Substitutions in a nanobody designed against a phosphotransferase system EIIB domain

The target is a phosphotransferase system EIIB component type 2/3 domain-containing protein from Erysipelotrichaceae, and the sequence shown may be one domain of it.

Target sequence: MKTIEIRFVCMGGVHATIFKEKLQSLMKDKERCIIKMCSPQDVIPCDLIVLLPMLAYRKKDLEKFVRKNEYIIPLDHYIYSSLQPDLFLSNLEILVDDILHSALT

Starting nanobody: EVQLVESGGGVVQPGGSLRLSCVASRIIVSLNIMAWYRQTPGNQRDWLATILPDGKINYADSVKGRFTVSRDNAKNTVYLQMNSLRPEDTALYYCRDGQTGYWGQGTLVTVSS

This is the structural model for those sequences.
């Protein structure tokens, strides 16, 4: 089973950590997805980047780390600030289906 | 409450074309990830295509080159233009939005001679 590598790009902190941990726990097939927090300067190649809204300006310079360059998504401001990762879960599920069923590799 | 209404399904001959519509309410399609799926009896829903808010579109290999996704932001509608239809394209077609994960009711496409 192929593992999808997701980078949650943030500057750290308790709010980002809580959001990421809640999102990871909501994923139904955790063996297929691994979500790791990292800072923008520590990004390594991956399948999908989720950017915190305050880092949306970094989208263009981080695209090179995503294997297909289109899978870099700025997180919605309200979803992040309200700590409601369940409102992002369906976005992630669609993107995962896209990545797994696309013949992009 | 969010609603997605698929339409445009019908019966066509192999090689024919159909255009499916997904009209959304209470979400803005241009601000959300939108996707098309299809399902045959006894099987899981298969992903077909994704349109991102920035307009980037990805397709499953089984439909690439034959199906085209587009959207009309004024009508809050996503389209699936299906060309060169084959019997194996017979299925119930769904749209899905990334904000809620809701599925529409589906629209049936039958490809047979």
């Amino acid at each position: 089973m192929k593992t999808i590598e997701i980078r949650f790009v943030c500057m750290g902190g308790v709010h980002a950590t809580i959001f990421k941990e809640k999102l990871q726990s909501l994923m139904k097939d955790k063996e297929r997805c691994i979500i790791k927090m990292c800072s923008p300067q520590d990004v390594i190649p991956c399948d999908l980047i989720v950017l915190l809204p305050m880092l949306a300006y970094r989208k263009k310079d981080l695209e090179k780390f995503v294997r297909k360059n289109e899978y870099i998504i700025p997180l919605d401001h309200y979803i992040y600030s309200s700590l409601q990762p369940d409102l992002f879960l369906s976005n992630l599920e669609i993107l995962v289906d896209d990545i797994l069923h696309s013949a992009l590799t | 409450e969010v609603q997605l209404v698929e339409s445009g399904g019908g019966v066509v001959q192999p090689g024919g074309s159909l255009r499916l519509s997904c009209v959304a309410s209470r979400i803005i399609v241009s601000l959300n990830i939108m996707a098309w799926y299809r399902q045959t009896p006894g099987n899981q829903r298969d992903w077909l295509a994704t349109i991102l808010p920035d307009g980037k579109i990805n397709y499953a290999d089984s439909v690439k080159g034959r199906f085209t996704v587009s959207r009309d932001n004024a009508k809050n509608t996503v389209y699936l233009q299906m060309n060169s239809l084959r019997p194996e394209d017979t299925a119930l077609y769904y749209c899905r939005d990334g904000q809620t994960g809701y599925w529409g009711q589906g629209t049936l496409v039958t490809v047979s001679s």

Numbering runs sequentially along each chain, with no antibody scheme applied. The site centres on a helical stretch of the target from L87 to H101, which carries polar S90 and N91, hydrophobic I94 and L95, and acidic E93, D97 and D98. It is flanked by loops at N69 to Y71 and S102 to L104.

Nothing here is measured in a laboratory: all structures are predicted, and each effect is judged by a computed interface score. Every substitution is in the nanobody, and each mutant is made from and compared with the baseline, the best design up to that point.

The first mutant changes L to W at position 52 in CDR2, and R to P at position 96 and T to A at position 100 in CDR3. L52 grazes target L95, R96 forms a salt bridge with target E93 and rests on I94, and the T100 backbone hydrogen-bonds to target S90. The mutant is inferior by the score and is dropped. W52 packs against target Y71, L95 and D98, but P96 only brushes I94 and A100 has no stable contact. The lost polar bonds may outweigh the added packing, although the three effects cannot be separated.

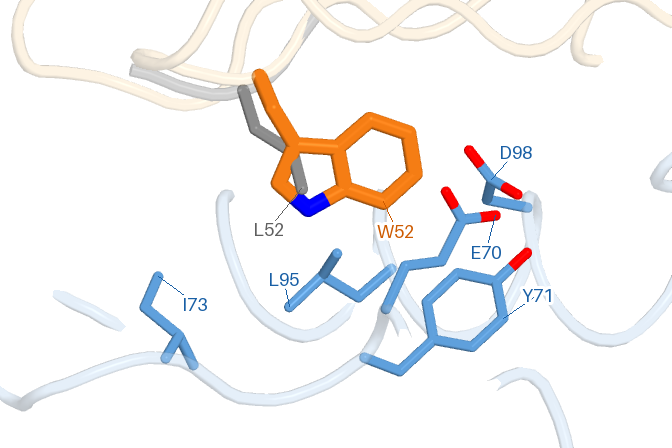
L to W at position 52 near target Y71, L95 and D98, with the old side chain gray, the new one orange and target residues blue. The close-ups each come from a single predicted structure, whose polar contacts are dashed; the text follows the consensus of the predictions, so the two can differ.

The next substitution is G to F at position 98 in CDR3, where the glycine backbone hydrogen-bonds to target N91, including a main-chain to main-chain bond. By the score this mutant is far inferior, and no reliable binding mode is predicted. Glycine probably lets the loop lie close to the helix, leaving no room for a ring.

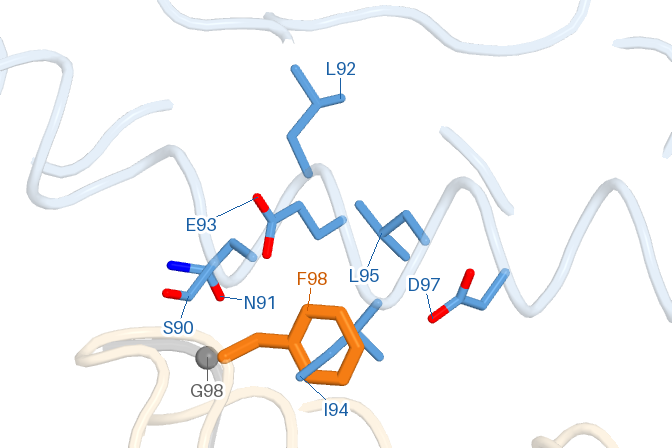
G to F at position 98, overlaid on the earlier design's pose, with target N91, I94 and L95.

In CDR2, N58 hydrogen-bonds to target Y71 and D98 and packs against D98. Changing N to I at position 58 proves far inferior, with no confident placement on the target. The isoleucine side chain cannot make those hydrogen bonds and would put a branched hydrocarbon beside a carboxylate, which may explain the loss.

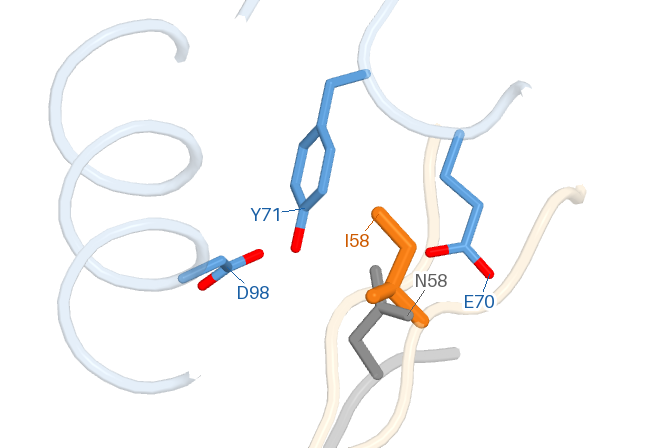
N to I at position 58, with target E70, Y71 and D98.

R to E at position 96 reverses the charge of the residue that pairs with target E93 and lies on I94. The score rates it far inferior, and the model finds no convincing complex. Repulsion from the acidic helix face is a likely contributor.

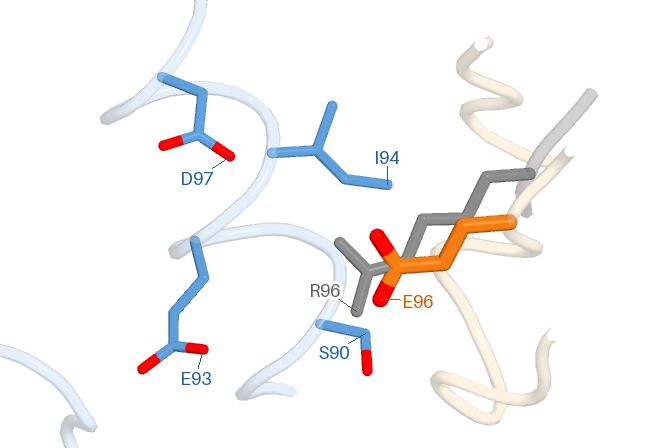
R to E at position 96, with target E93, I94 and D97.

K to R at position 56 replaces a CDR2 lysine that rests against target E70. This mutant is superior by the score and becomes the baseline. R56 hydrogen-bonds to the backbone of target N69. Arginine keeps the positive charge, and its longer reach and extra donors probably help it engage this loop.

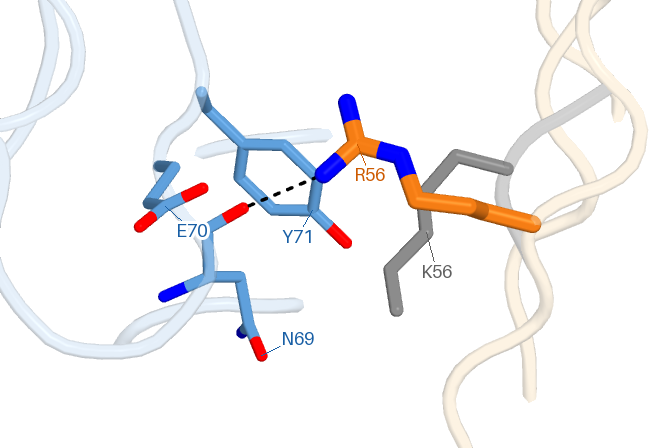
K to R at position 56, with target N69, E70 and Y71.

In this baseline, L52 packs against target Y71. With L to R at position 52, the score is essentially unchanged, and the leucine stays. R52 lies against target E70 and forms a salt bridge with D98, while nanobody N58 gains hydrogen bonds to target K68 and E70. R56, however, loses its bond to N69, so gains and losses may cancel.

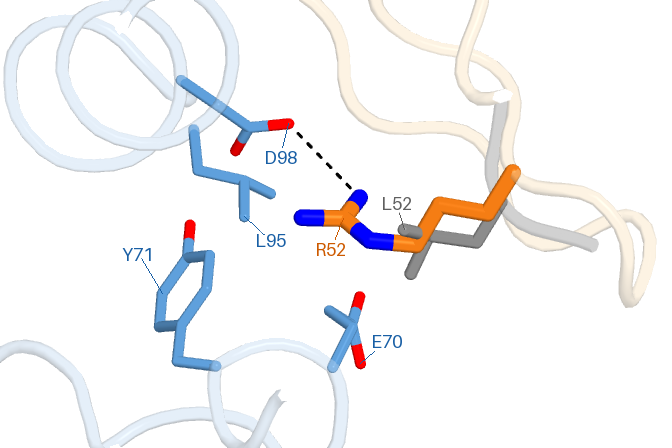
L to R at position 52, with target E70, Y71 and D98.

Another mutant combines L to R at position 52, N to T at position 58 and G to S at position 101 in CDR3. In the baseline, L52 touches target Y71, N58 hydrogen-bonds to target N69, Y71 and D98, and the G101 backbone bonds to target S90. The combination is far inferior. R52 forms salt bridges with target E70 and D98, but T58 keeps only packing on D98 and S101 makes little contact. Nanobody R96 and D97 gain bonds to target S90, whereas W47, R56 and D61 each lose a contact. Since R52 alone is neutral, suspicion falls on the other two substitutions or on their interplay with it.

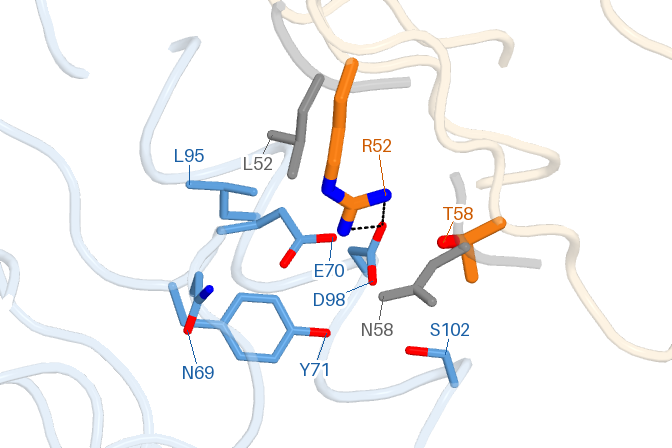
N to T at position 58 and L to R at position 52, with target E70, Y71 and D98.

N to S at position 58 shortens the side chain that bonds to target N69, Y71 and D98. The mutant is about level with the baseline and is not adopted. S58 retains the hydrogen bonds to Y71 and D98, suggesting that these matter more than the N69 bond or the packing it gives up.

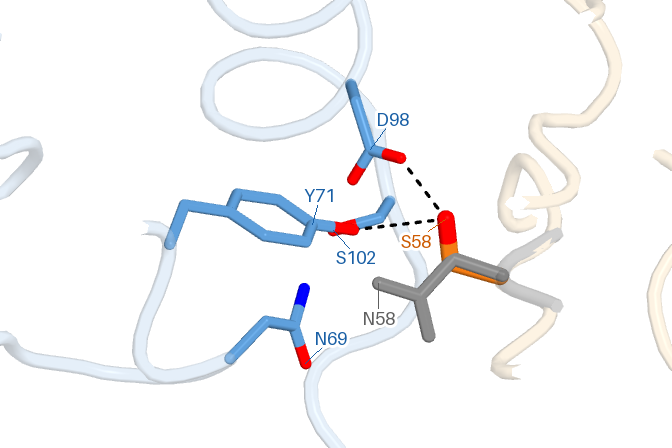
N to S at position 58, with target N69, Y71 and D98.

Next come R to V at position 56, G to T at position 98 and Q to L at position 99. R56 bonds to the target N69 backbone, G98 bonds to target N91, and Q99 skims target L87 and N91. The result is far inferior by the score, with no dependable pose. Crowding at position 98 would fit the phenylalanine result, but losing the arginine or glutamine may also contribute.

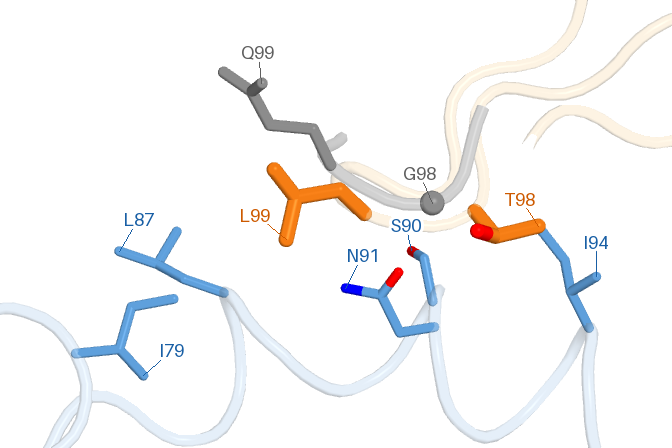
G to T at position 98 and Q to L at position 99, overlaid on the earlier design's pose, with target L87, S90 and N91.

A to G at position 35 in CDR1 is tested with G to D at position 98 and G to I at position 101. A35 packs on target I94, while the two glycines bond through their backbones to target N91 and S90, respectively. This mutant is far inferior and cannot be placed with confidence. It removes a methyl group from I94 and adds side chains at two close backbone contacts, any of which could be responsible.

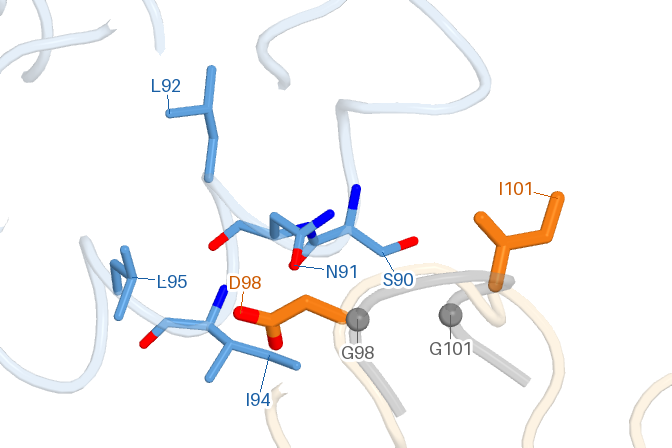
G to D at position 98 and G to I at position 101, overlaid on the earlier design's pose, with target S90, N91 and I94.

A further mutant has A to S at position 35, T to V at position 50 in CDR2 and G to L at position 98. The original residues pack on target I94, hydrogen-bond to target D98 and bond to target N91, respectively. The score marks it as far inferior, and no clear binding mode emerges. Valine lacks the hydroxyl of threonine and serine brings polarity to a hydrophobic contact, but the bulk at position 98 could be enough by itself.

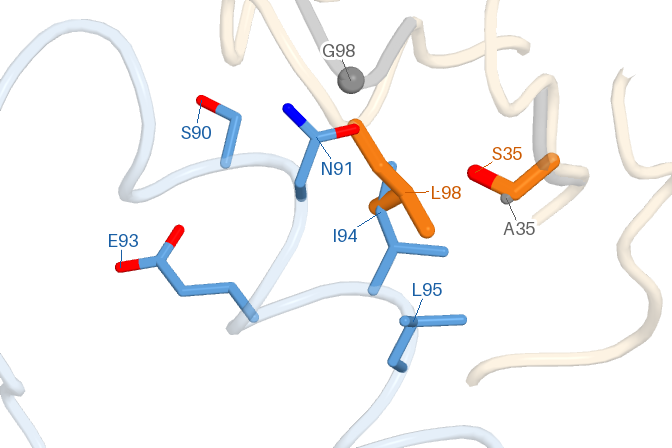
G to L at position 98 and A to S at position 35, overlaid on the earlier design's pose, with target N91, I94 and L95.

Y replaces R in the substitution R to Y at position 96, the residue that meets target E93 and I94. Tyrosine is far inferior here and yields no trustworthy complex. Loss of the salt bridge is probably only part of the reason, since the proline mutant also lacks it yet keeps a pose. The rigid ring may also fit poorly.

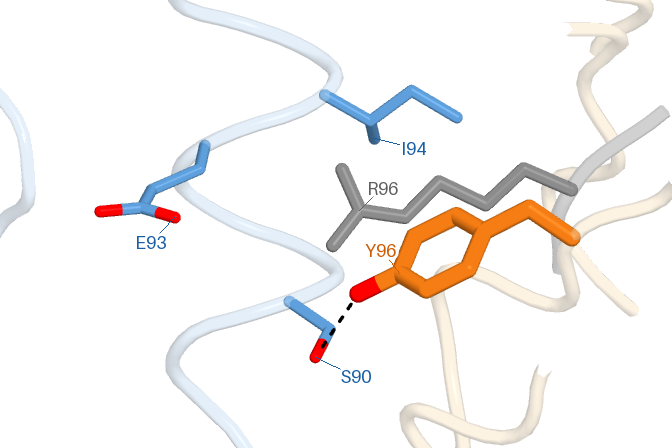
R to Y at position 96, with target S90, E93 and I94.

N to R at position 58 puts a long, positive side chain in place of the amide bonded to target N69, Y71 and D98. By the score it is inferior. R58 forms a salt bridge with target D98, hydrogen-bonds to Y71 and S102, and packs on Y71 and D98. These contacts do not explain the decline, though the site may simply suit a smaller residue.

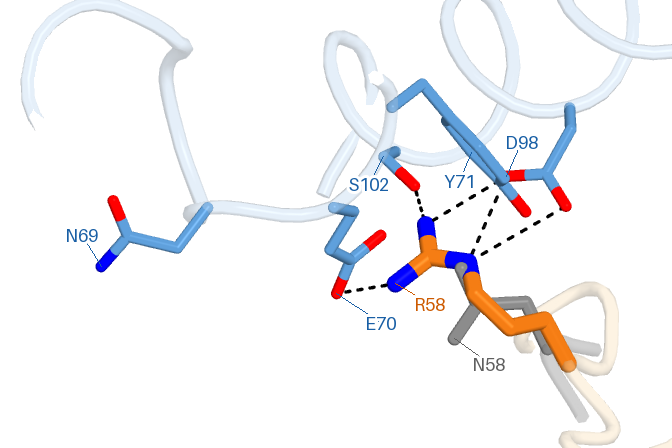
N to R at position 58, with target Y71, D98 and S102.

T to F at position 50 exchanges a hydrogen bond with target D98 for an aromatic ring. The mutant comes out far inferior. F50 packs against target E70, I94, L95 and D98, and neighbouring contacts shift, with nanobody W47, L52 and N58 losing their packing on target S102, Y71 and D98, respectively. The ring probably deprives D98 of a polar partner and disturbs the surrounding fit.

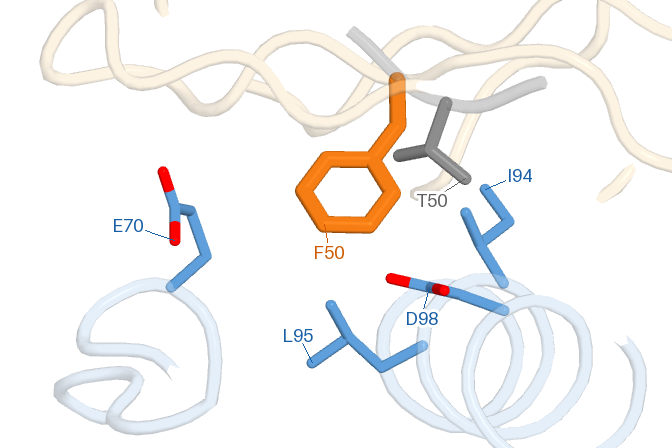
T to F at position 50, with target E70, I94, L95 and D98.

L to R at position 52 is then combined with T to S at position 100 and G to P at position 101. L52 lies on target Y71, and both T100 and G101 make backbone bonds to target S90. The mutant is superior by the score, and all three substitutions enter the baseline. R52 hydrogen-bonds to the backbones of target N69 and E70 and still packs on Y71, while R56 trades its N69 bond for a salt bridge with E70. S100 keeps the bond to S90, and although P101 only grazes that residue, R96 now bonds to it and packs against it. Proline may stiffen CDR3 in a useful shape, but no single substitution can be credited, and R52 alone is neutral.

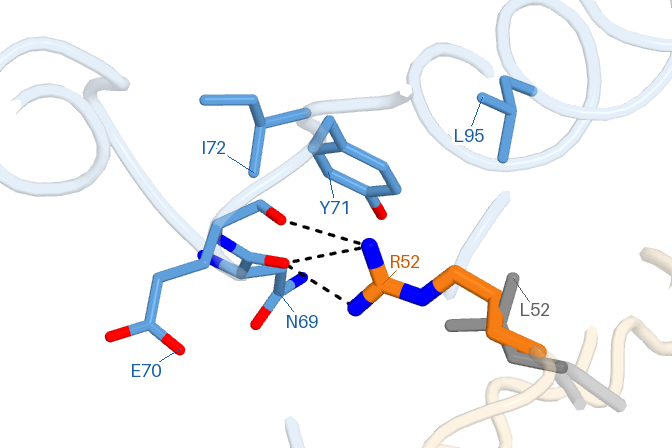
L to R at position 52, with target N69, E70 and Y71.

On this baseline, a mutant changes R to I at position 52, N to S at position 58 and Y to I at position 59. R52 bonds to the target N69 and E70 backbones, N58 bonds to target Y71 and D98, and Y59 lightly touches target H101 to A103. It is inferior by the score. I52 keeps only the packing on Y71, S58 bonds only to D98, and I59 just reaches S102. Weaker hydrogen bonding to the N69 to Y71 loop is a plausible cause, despite new contacts from nanobody D61 to target H101 and S102.

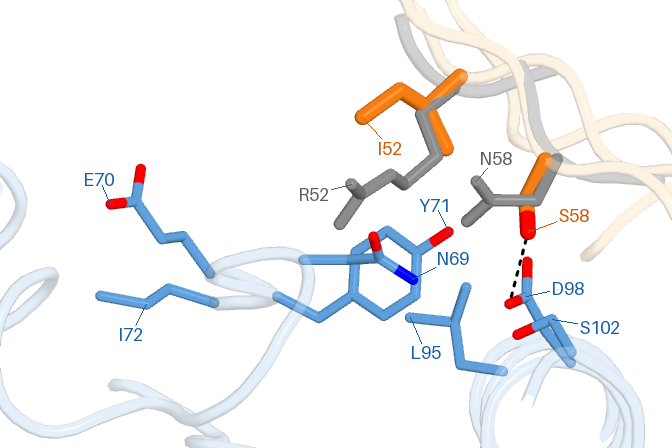
N to S at position 58 and R to I at position 52, with target N69, E70, Y71 and D98.

I to E at position 33 in CDR1 is paired with two CDR3 substitutions, D to N at position 97 and G to Y at position 98. I33 packs on target N91, I94 and L95, nanobody D97 skims target S90 and I94, and G98 bonds to target N91. The score finds the mutant far inferior, with no credible pose. A charge on the hydrophobic patch and a ring at position 98 are both likely liabilities, though neither is isolated here.

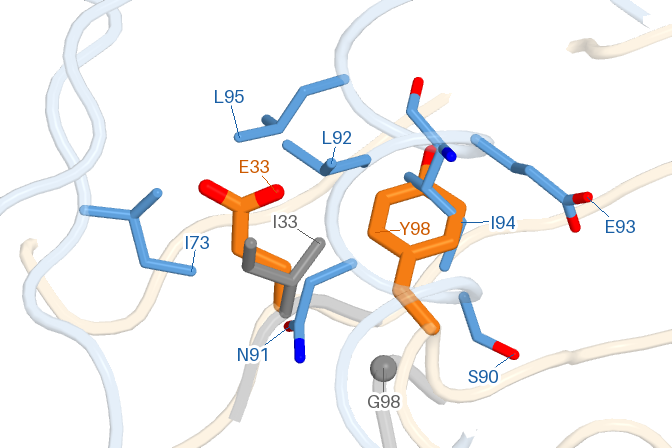
G to Y at position 98 and I to E at position 33, overlaid on the earlier design's pose, with target N91, I94 and L95.

The best design carries L to R at position 52, K to R at position 56, T to S at position 100 and G to P at position 101. It is far superior to the start by the score, and its interface is predicted with confidence.

Final nanobody: EVQLVESGGGVVQPGGSLRLSCVASRIIVSLNIMAWYRQTPGNQRDWLATIRPDGRINYADSVKGRFTVSRDNAKNTVYLQMNSLRPEDTALYYCRDGQSPYWGQGTLVTVSS

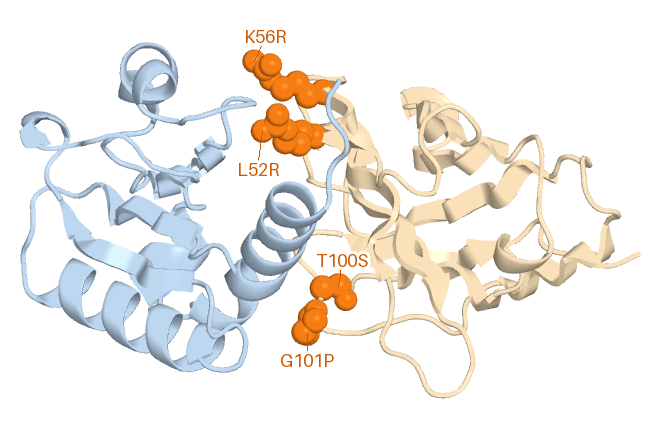
The whole final complex, with the target pale blue, the nanobody pale orange and side chains that differ from the start as orange spheres.

The predictions favor a binder that lies close along the helix. In CDR3, this means glycine at position 98 against target N91, arginine at position 96 for target E93, and a backbone bond from position 100 to target S90. Nonpolar I33 and A35 cover target I94, with I33 also reaching L95, though both are varied only in combinations. Framework Y37 and W47, which are never varied, meet target D97, and W47 extends to D98, H101 and S102.

In CDR2, the predictions favor small polar partners for target D98: threonine at position 50 and asparagine at position 58, where serine alone is tolerated. Arginine at position 56 suits the target's N69 and E70, while arginine at position 52 is part of a gain only alongside S100 and P101. They disfavor replacing G98 or R96, a ring at position 50, and a hydrophobic or long side chain at position 58. Added contacts are no sign of stronger predicted binding when they displace the close polar fit.